Client: The target is a bacterial UPF0033 domain-containing protein, with this sequence: MPADIHCDAELDASGLNCPLPLLKAKLELNRLASGQVLKVIATDAGSQRDFRAFAELAGHQLLREEADQGQYRYWLRKK

The starting design is an 82-residue minibinder: QNHLSPDDRRSIRIFIRYLENFLRLPDGENSREHVMIFAGMDDPFIEIVAHQVSRVKGVSLREARRLLRRVRRKARRIKAAQ

How does it sit on the target?

Consultant: All structures and binding effects here are computed predictions, not experimental observations. The binder's first helix lays Ser11, Ile12 and Phe15 along the target's stretch from Asn17 to Leu23, while binder Asp8 forms a salt bridge with target Arg49. Its second helix brings Ile37 against target Leu23 and Leu27, and the following loop reaches target Lys26. Its third helix covers a largely hydrophobic patch that includes target Leu22, Phe54 and Leu57.

Client: That design is the incumbent, the one to beat. The first trial puts glutamate in place of Val49, a third-helix residue resting against target Pro19. What happens?

Consultant: Predicted affinity decreases, and the variant cannot be placed reliably on the target. A charged group is probably costly to bury against a nonpolar proline ring.

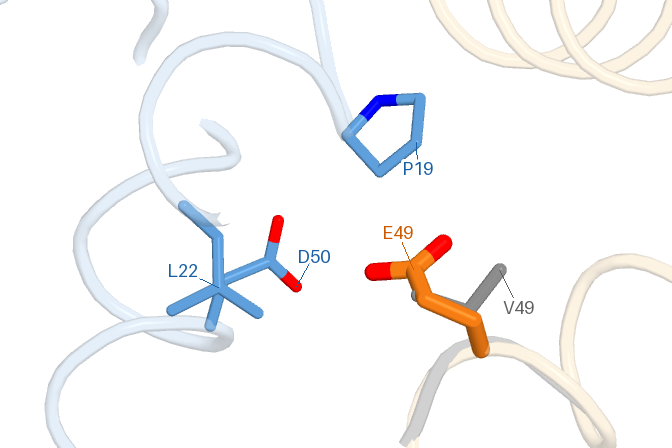
Glutamate (orange) in place of binder Val49 (gray), overlaid on the earlier pose, with target Pro19, Leu22 and Asp50 in blue. Dashes in these pictures mark polar contacts in a single prediction; the text follows the consensus of the predictions, so the two can differ.

Client: What about asparagine in place of Phe45, which contacts target Leu22 and Leu23 from the same helix?

Consultant: It is predicted to be tolerated, ranking about the same, so the incumbent stays. The binder sits differently, however, with Asn45 against target Cys18. The tie therefore says little about whether asparagine suits the original site.

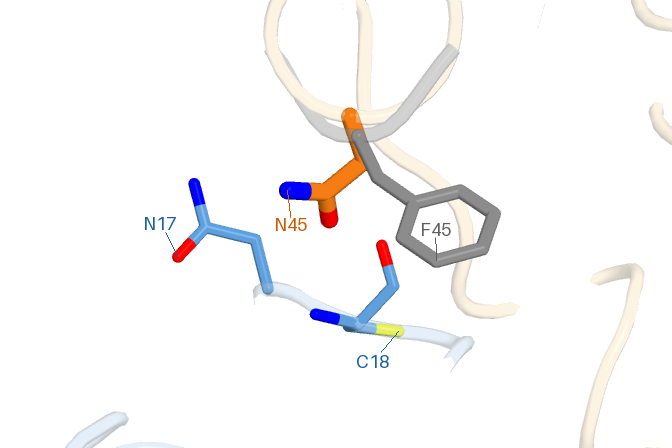
Asparagine in place of Phe45, with the old binder overlaid on the new pose and target Asn17 and Cys18 shown.

Client: And glutamate in place of Asp42, the binder loop residue that forms a salt bridge with target Lys26?

Consultant: That ranks worse, and no dependable binding arrangement emerges. The charge is unchanged, so the extra methylene may spoil the geometry of the bridge or the loop.

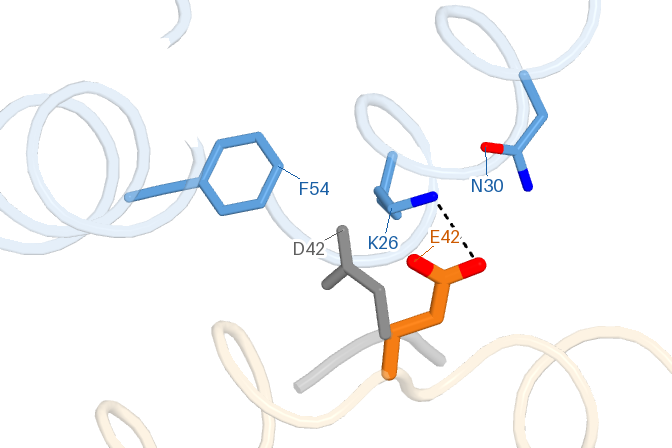
Glutamate in place of Asp42, with target Lys26, Asn30 and Phe54.

Client: Leu4, in the binder's opening loop, only grazes target Arg49. How does glutamate in place of Leu4 fare?

Consultant: The predicted effect is negative, and the binder's position becomes uncertain. An acid near arginine might look attractive, but proximity does not guarantee a salt bridge. Leucine's faint contact does not explain the loss.

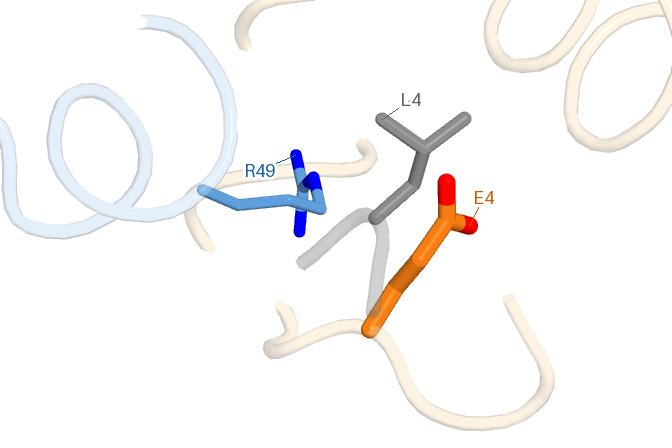
Glutamate in place of Leu4, with target Arg49.

Client: Next is arginine in place of Ile14, a first-helix residue with no consistent target contact.

Consultant: Predicted affinity increases, and this variant becomes the incumbent. Arg14 just brushes target Asn17, too little to explain the gain. A long, charged side chain may simply suit the edge of the interface better than a hydrophobic one.

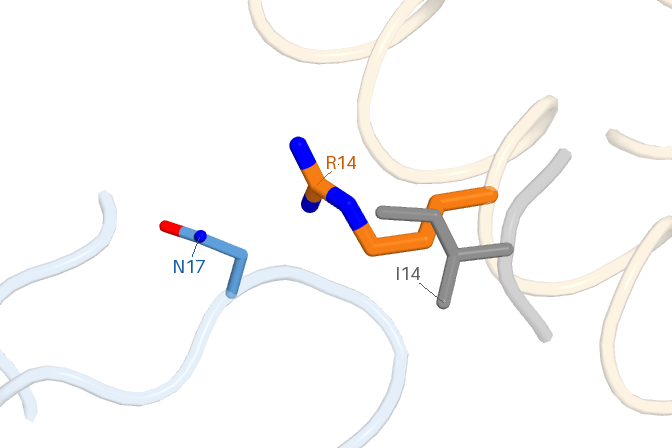
Arginine in place of Ile14, with target Asn17.

Client: With Arg14 carried forward, what about threonine in place of Ile48, which lies against target Ala53, Phe54 and Leu57 from the third helix?

Consultant: The replacement is predicted to be damaging, with no well-defined complex. Threonine is smaller and carries a hydroxyl, so it probably covers this hydrophobic patch less well.

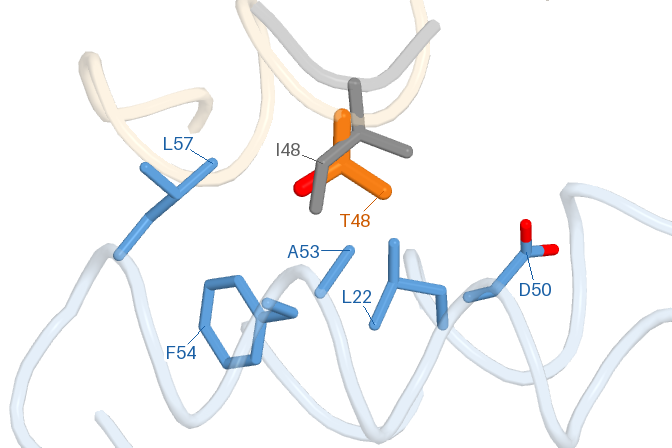
Threonine in place of Ile48, with target Leu22, Ala53, Phe54 and Leu57.

Client: Binder Pro44, near the start of that helix, meets target Phe54, Leu57 and Ala58. What does tryptophan in place of Pro44 do?

Consultant: It ranks far worse, and its placement is unreliable. The bulky indole likely cannot fit where the compact proline ring sits.

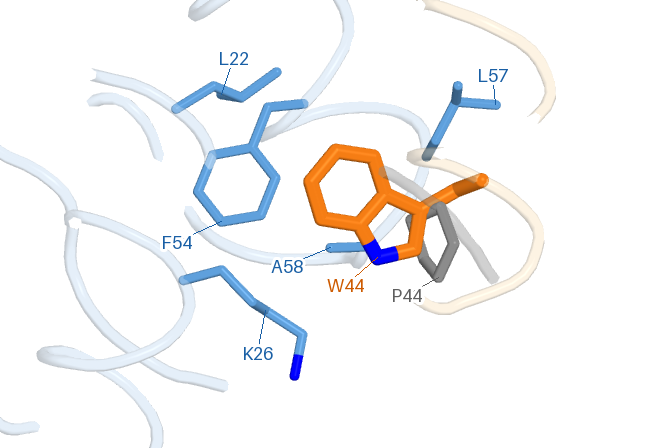
Tryptophan in place of Pro44, with target Phe54, Leu57 and Ala58.

Client: Returning to the valine against target Pro19, how about methionine in place of Val49?

Consultant: Predicted affinity decreases sharply, with no convincing fit to the target. Methionine is nonpolar, so charge cannot explain both losses here. Both it and glutamate are longer than valine, which suggests room for only a short side chain.

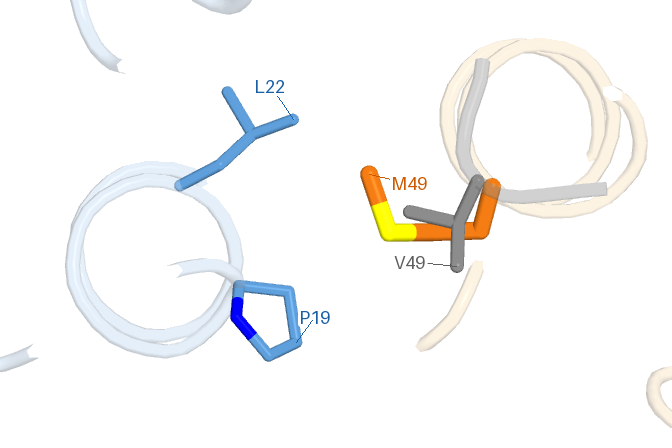
Methionine in place of Val49, with target Pro19 and Leu22.

Client: What about histidine in place of Asp7, which sits in the first helix without a regular partner on the target?

Consultant: This is predicted to be advantageous, and His7 joins Arg14 in the incumbent. It forms a hydrogen bond with target Asp44. The replacement supplies a donor and removes a negative charge near that acid, and either could contribute.

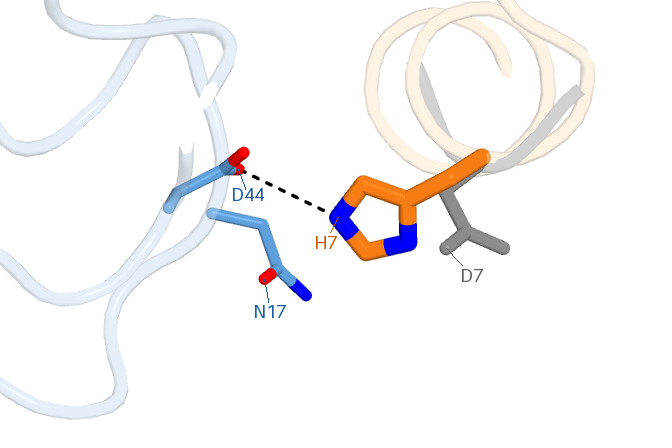
Histidine in place of Asp7, with target Asn17 and Asp44.

Client: In this incumbent, binder Leu4 still skims target Arg49. What follows from glutamine in place of Leu4?

Consultant: The predicted effect is strongly negative. Gln4 makes no lasting target contact, and although binder Ser11 gains a contact with target Asn17, binder Asp8 loses its salt bridge to target Arg49. Leucine may help hold this end of the binder in position.

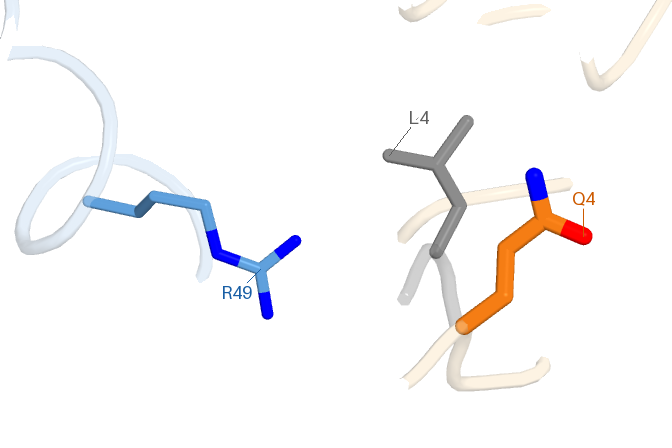
Glutamine in place of Leu4, with target Arg49.

Client: And valine in place of Pro44, the proline touching target Phe54, Leu57 and Ala58?

Consultant: It ranks worse. Valine reaches the same residues, so the contacts do not explain the difference. Proline's constrained backbone may help shape the start of the helix.

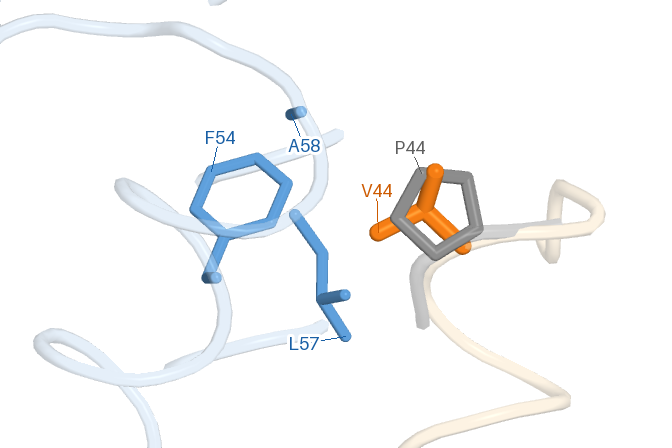
Valine in place of Pro44, with target Phe54, Leu57 and Ala58.

Client: How does leucine in place of His7 do, given the histidine's hydrogen bond to target Asp44?

Consultant: It is predicted to be very damaging, leaving the binding mode unresolved. Leucine also lacks the original negative charge, but its side chain cannot donate a hydrogen bond. That suggests histidine offers more than the removal of an acid.

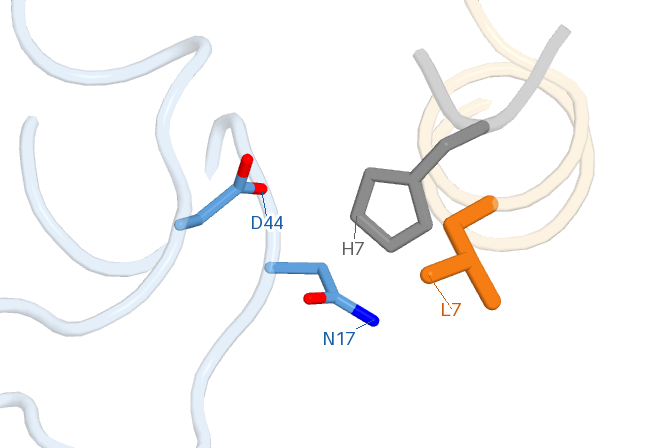
Leucine in place of His7, with target Asn17 and Asp44.

Client: What about alanine in place of Leu4, at that light contact with target Arg49?

Consultant: Predicted affinity decreases. Ala4 has no persistent target contact, binder His7 loses its hydrogen bond to target Asp44, and binder Phe15 comes away from target Leu20. With glutamate and glutamine also ranking lower, leucine's hydrophobic bulk seems to support the interface indirectly.

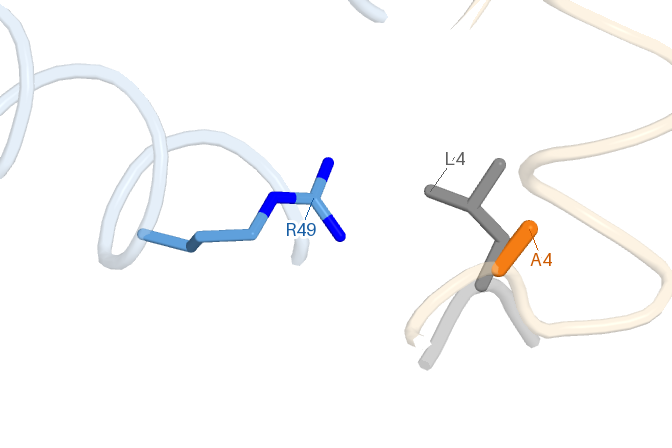
Alanine in place of Leu4, with target Arg49.

Client: Another trial has isoleucine in place of Pro44, beside target Phe54, Leu57 and Ala58. How does it compare?

Consultant: The predicted effect is negative, although those contacts persist. Tryptophan, valine and isoleucine all fall short, so proline's shape or rigidity probably matters more than added hydrophobic surface.

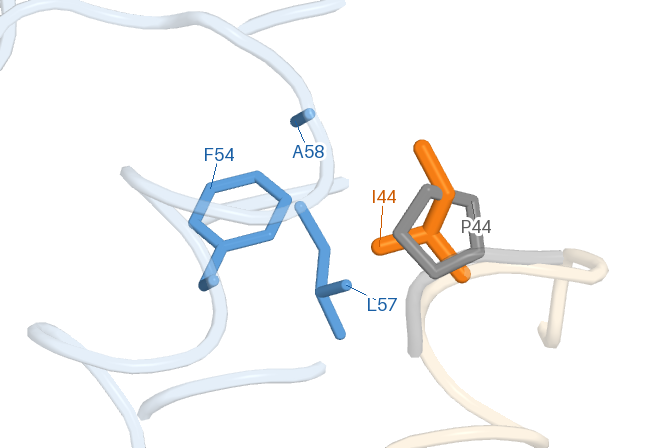
Isoleucine in place of Pro44, with target Phe54, Leu57 and Ala58.

Client: Gln52, in the binder's third helix, forms a hydrogen bond with target Asp50. What about glutamate in place of Gln52?

Consultant: That ranks far worse, with no trustworthy placement. The shape is similar, but an amide that can donate a hydrogen bond becomes a carboxylate that likely repels the target's aspartate.

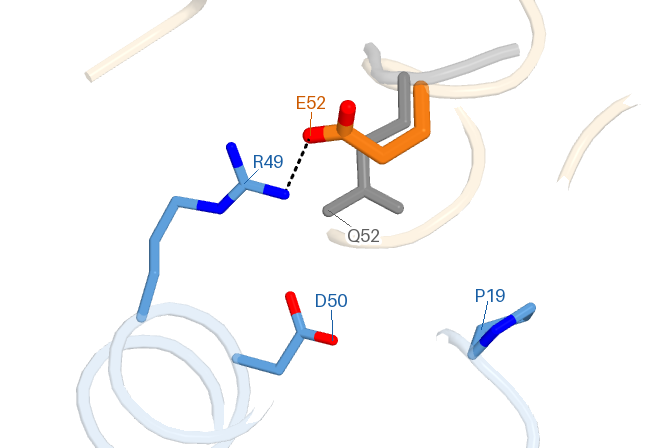
Glutamate in place of Gln52, with target Pro19, Arg49 and Asp50.

Client: And tryptophan in place of Ile48, which now contacts target Leu22, Ala53, Phe54 and Leu57?

Consultant: There is a large decrease in predicted affinity, and the complex is poorly defined. Isoleucine appears to fill this space already, so tryptophan would probably push the surfaces apart.

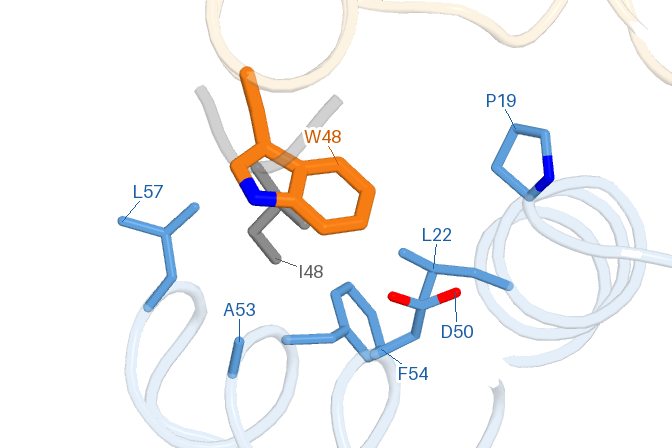
Tryptophan in place of Ile48, with target Leu22, Ala53, Phe54 and Leu57.

Client: Binder Ser11 lies against target Cys18 from the first helix. What happens with leucine in place of Ser11?

Consultant: The replacement is predicted to be highly damaging, and the binder has no clear seat on the target. The helix may pass too close to the target's loop to admit a larger side chain.

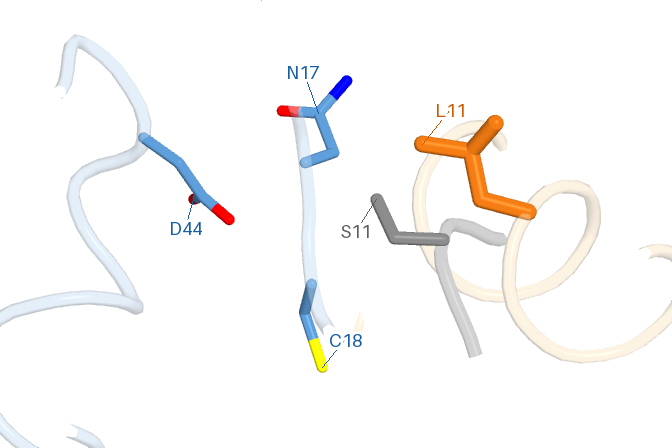
Leucine in place of Ser11, with target Asn17, Cys18 and Asp44.

Client: How about leucine in place of Ile48, the isoleucine set among target Leu22, Ala53, Phe54 and Leu57?

Consultant: It ranks far worse. Leu48 loses target Leu22 while keeping the other contacts, and added contact between binder His7 and target Asp44 does not compensate. Since leucine and isoleucine are isomers, the site appears sensitive to branching as well as size and polarity.

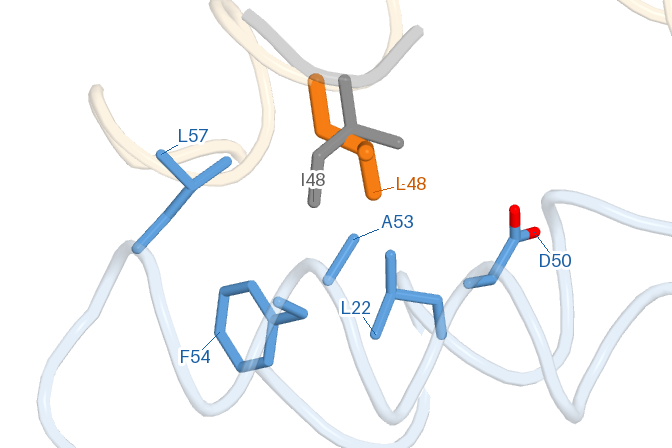
Leucine in place of Ile48, with target Leu22, Ala53, Phe54 and Leu57.

Client: And valine in place of Phe45, whose ring now touches target Pro19, Leu22 and Leu23?

Consultant: Predicted affinity increases greatly, making this the incumbent. Val45 keeps target Leu22 and Leu23, gives up target Pro19, and gains target Lys26 and Phe54. Binder Met36 also gains contact with target Leu27. A smaller hydrophobic side chain probably lets the binder settle closer, whereas asparagine, also small but polar, brought no gain in the starting design.

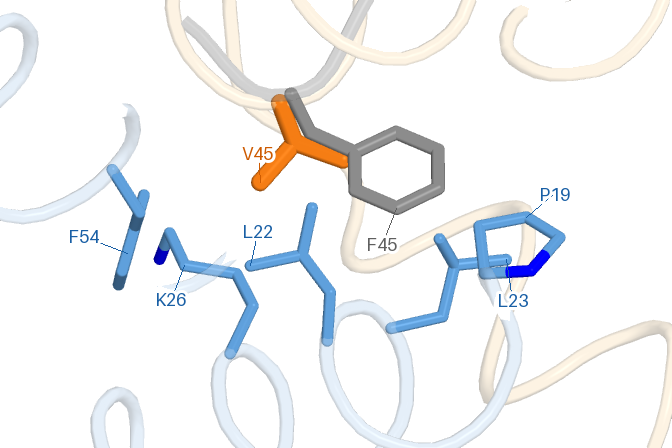
Valine in place of Phe45, with target Pro19, Leu22, Leu23, Lys26 and Phe54.

Client: Which design ranks best overall?

Consultant: The one with histidine in place of Asp7, arginine in place of Ile14 and valine in place of Phe45. It ranks far better than the start, and its interface is predicted with confidence.

Its sequence is: QNHLSPHDRRSIRRFIRYLENFLRLPDGENSREHVMIFAGMDDPVIEIVAHQVSRVKGVSLREARRLLRRVRRKARRIKAAQ

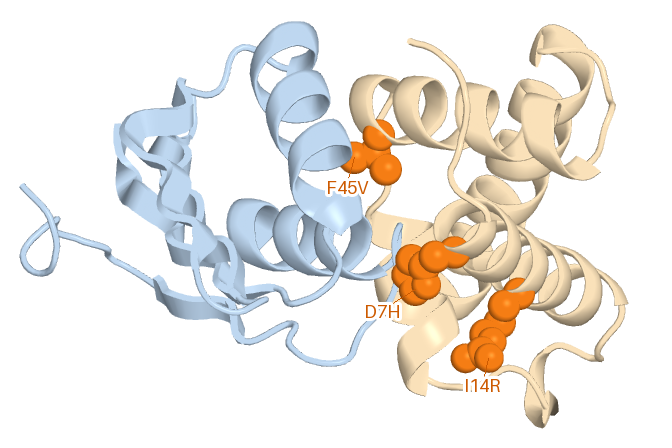
The whole final complex, with the target pale blue, the binder pale orange and the side chains that differ from the start as orange spheres.

Client: So what does this target want from a binder?

Consultant: The predictions favor closely fitted hydrophobic side chains on the binder's third helix: Pro44, Val45, Ile48 and Val49, covering the target surface around Pro19, Leu22, Leu23, Phe54 and Leu57. Binder Ile12, Phe15 and Ile37 extend that contact, though no trial tests them.

Around this core, they favor matched polar partners: binder His7 with target Asp44, binder Gln52 with target Asp50, and the binder's Asp42 and Asp8 with target Lys26 and Arg49, respectively. They also prefer the binder's small Ser11, along with its Leu4 and Arg14, despite how little those two touch the target.

They argue against extra bulk at binder positions 11, 44, 48 and 49, acids facing the target's aspartates, and nonpolar leucine at position 7. Even conservative replacements, such as glutamate at 42 or leucine at 48, lower predicted affinity, so side-chain shape deserves as much care as chemical class.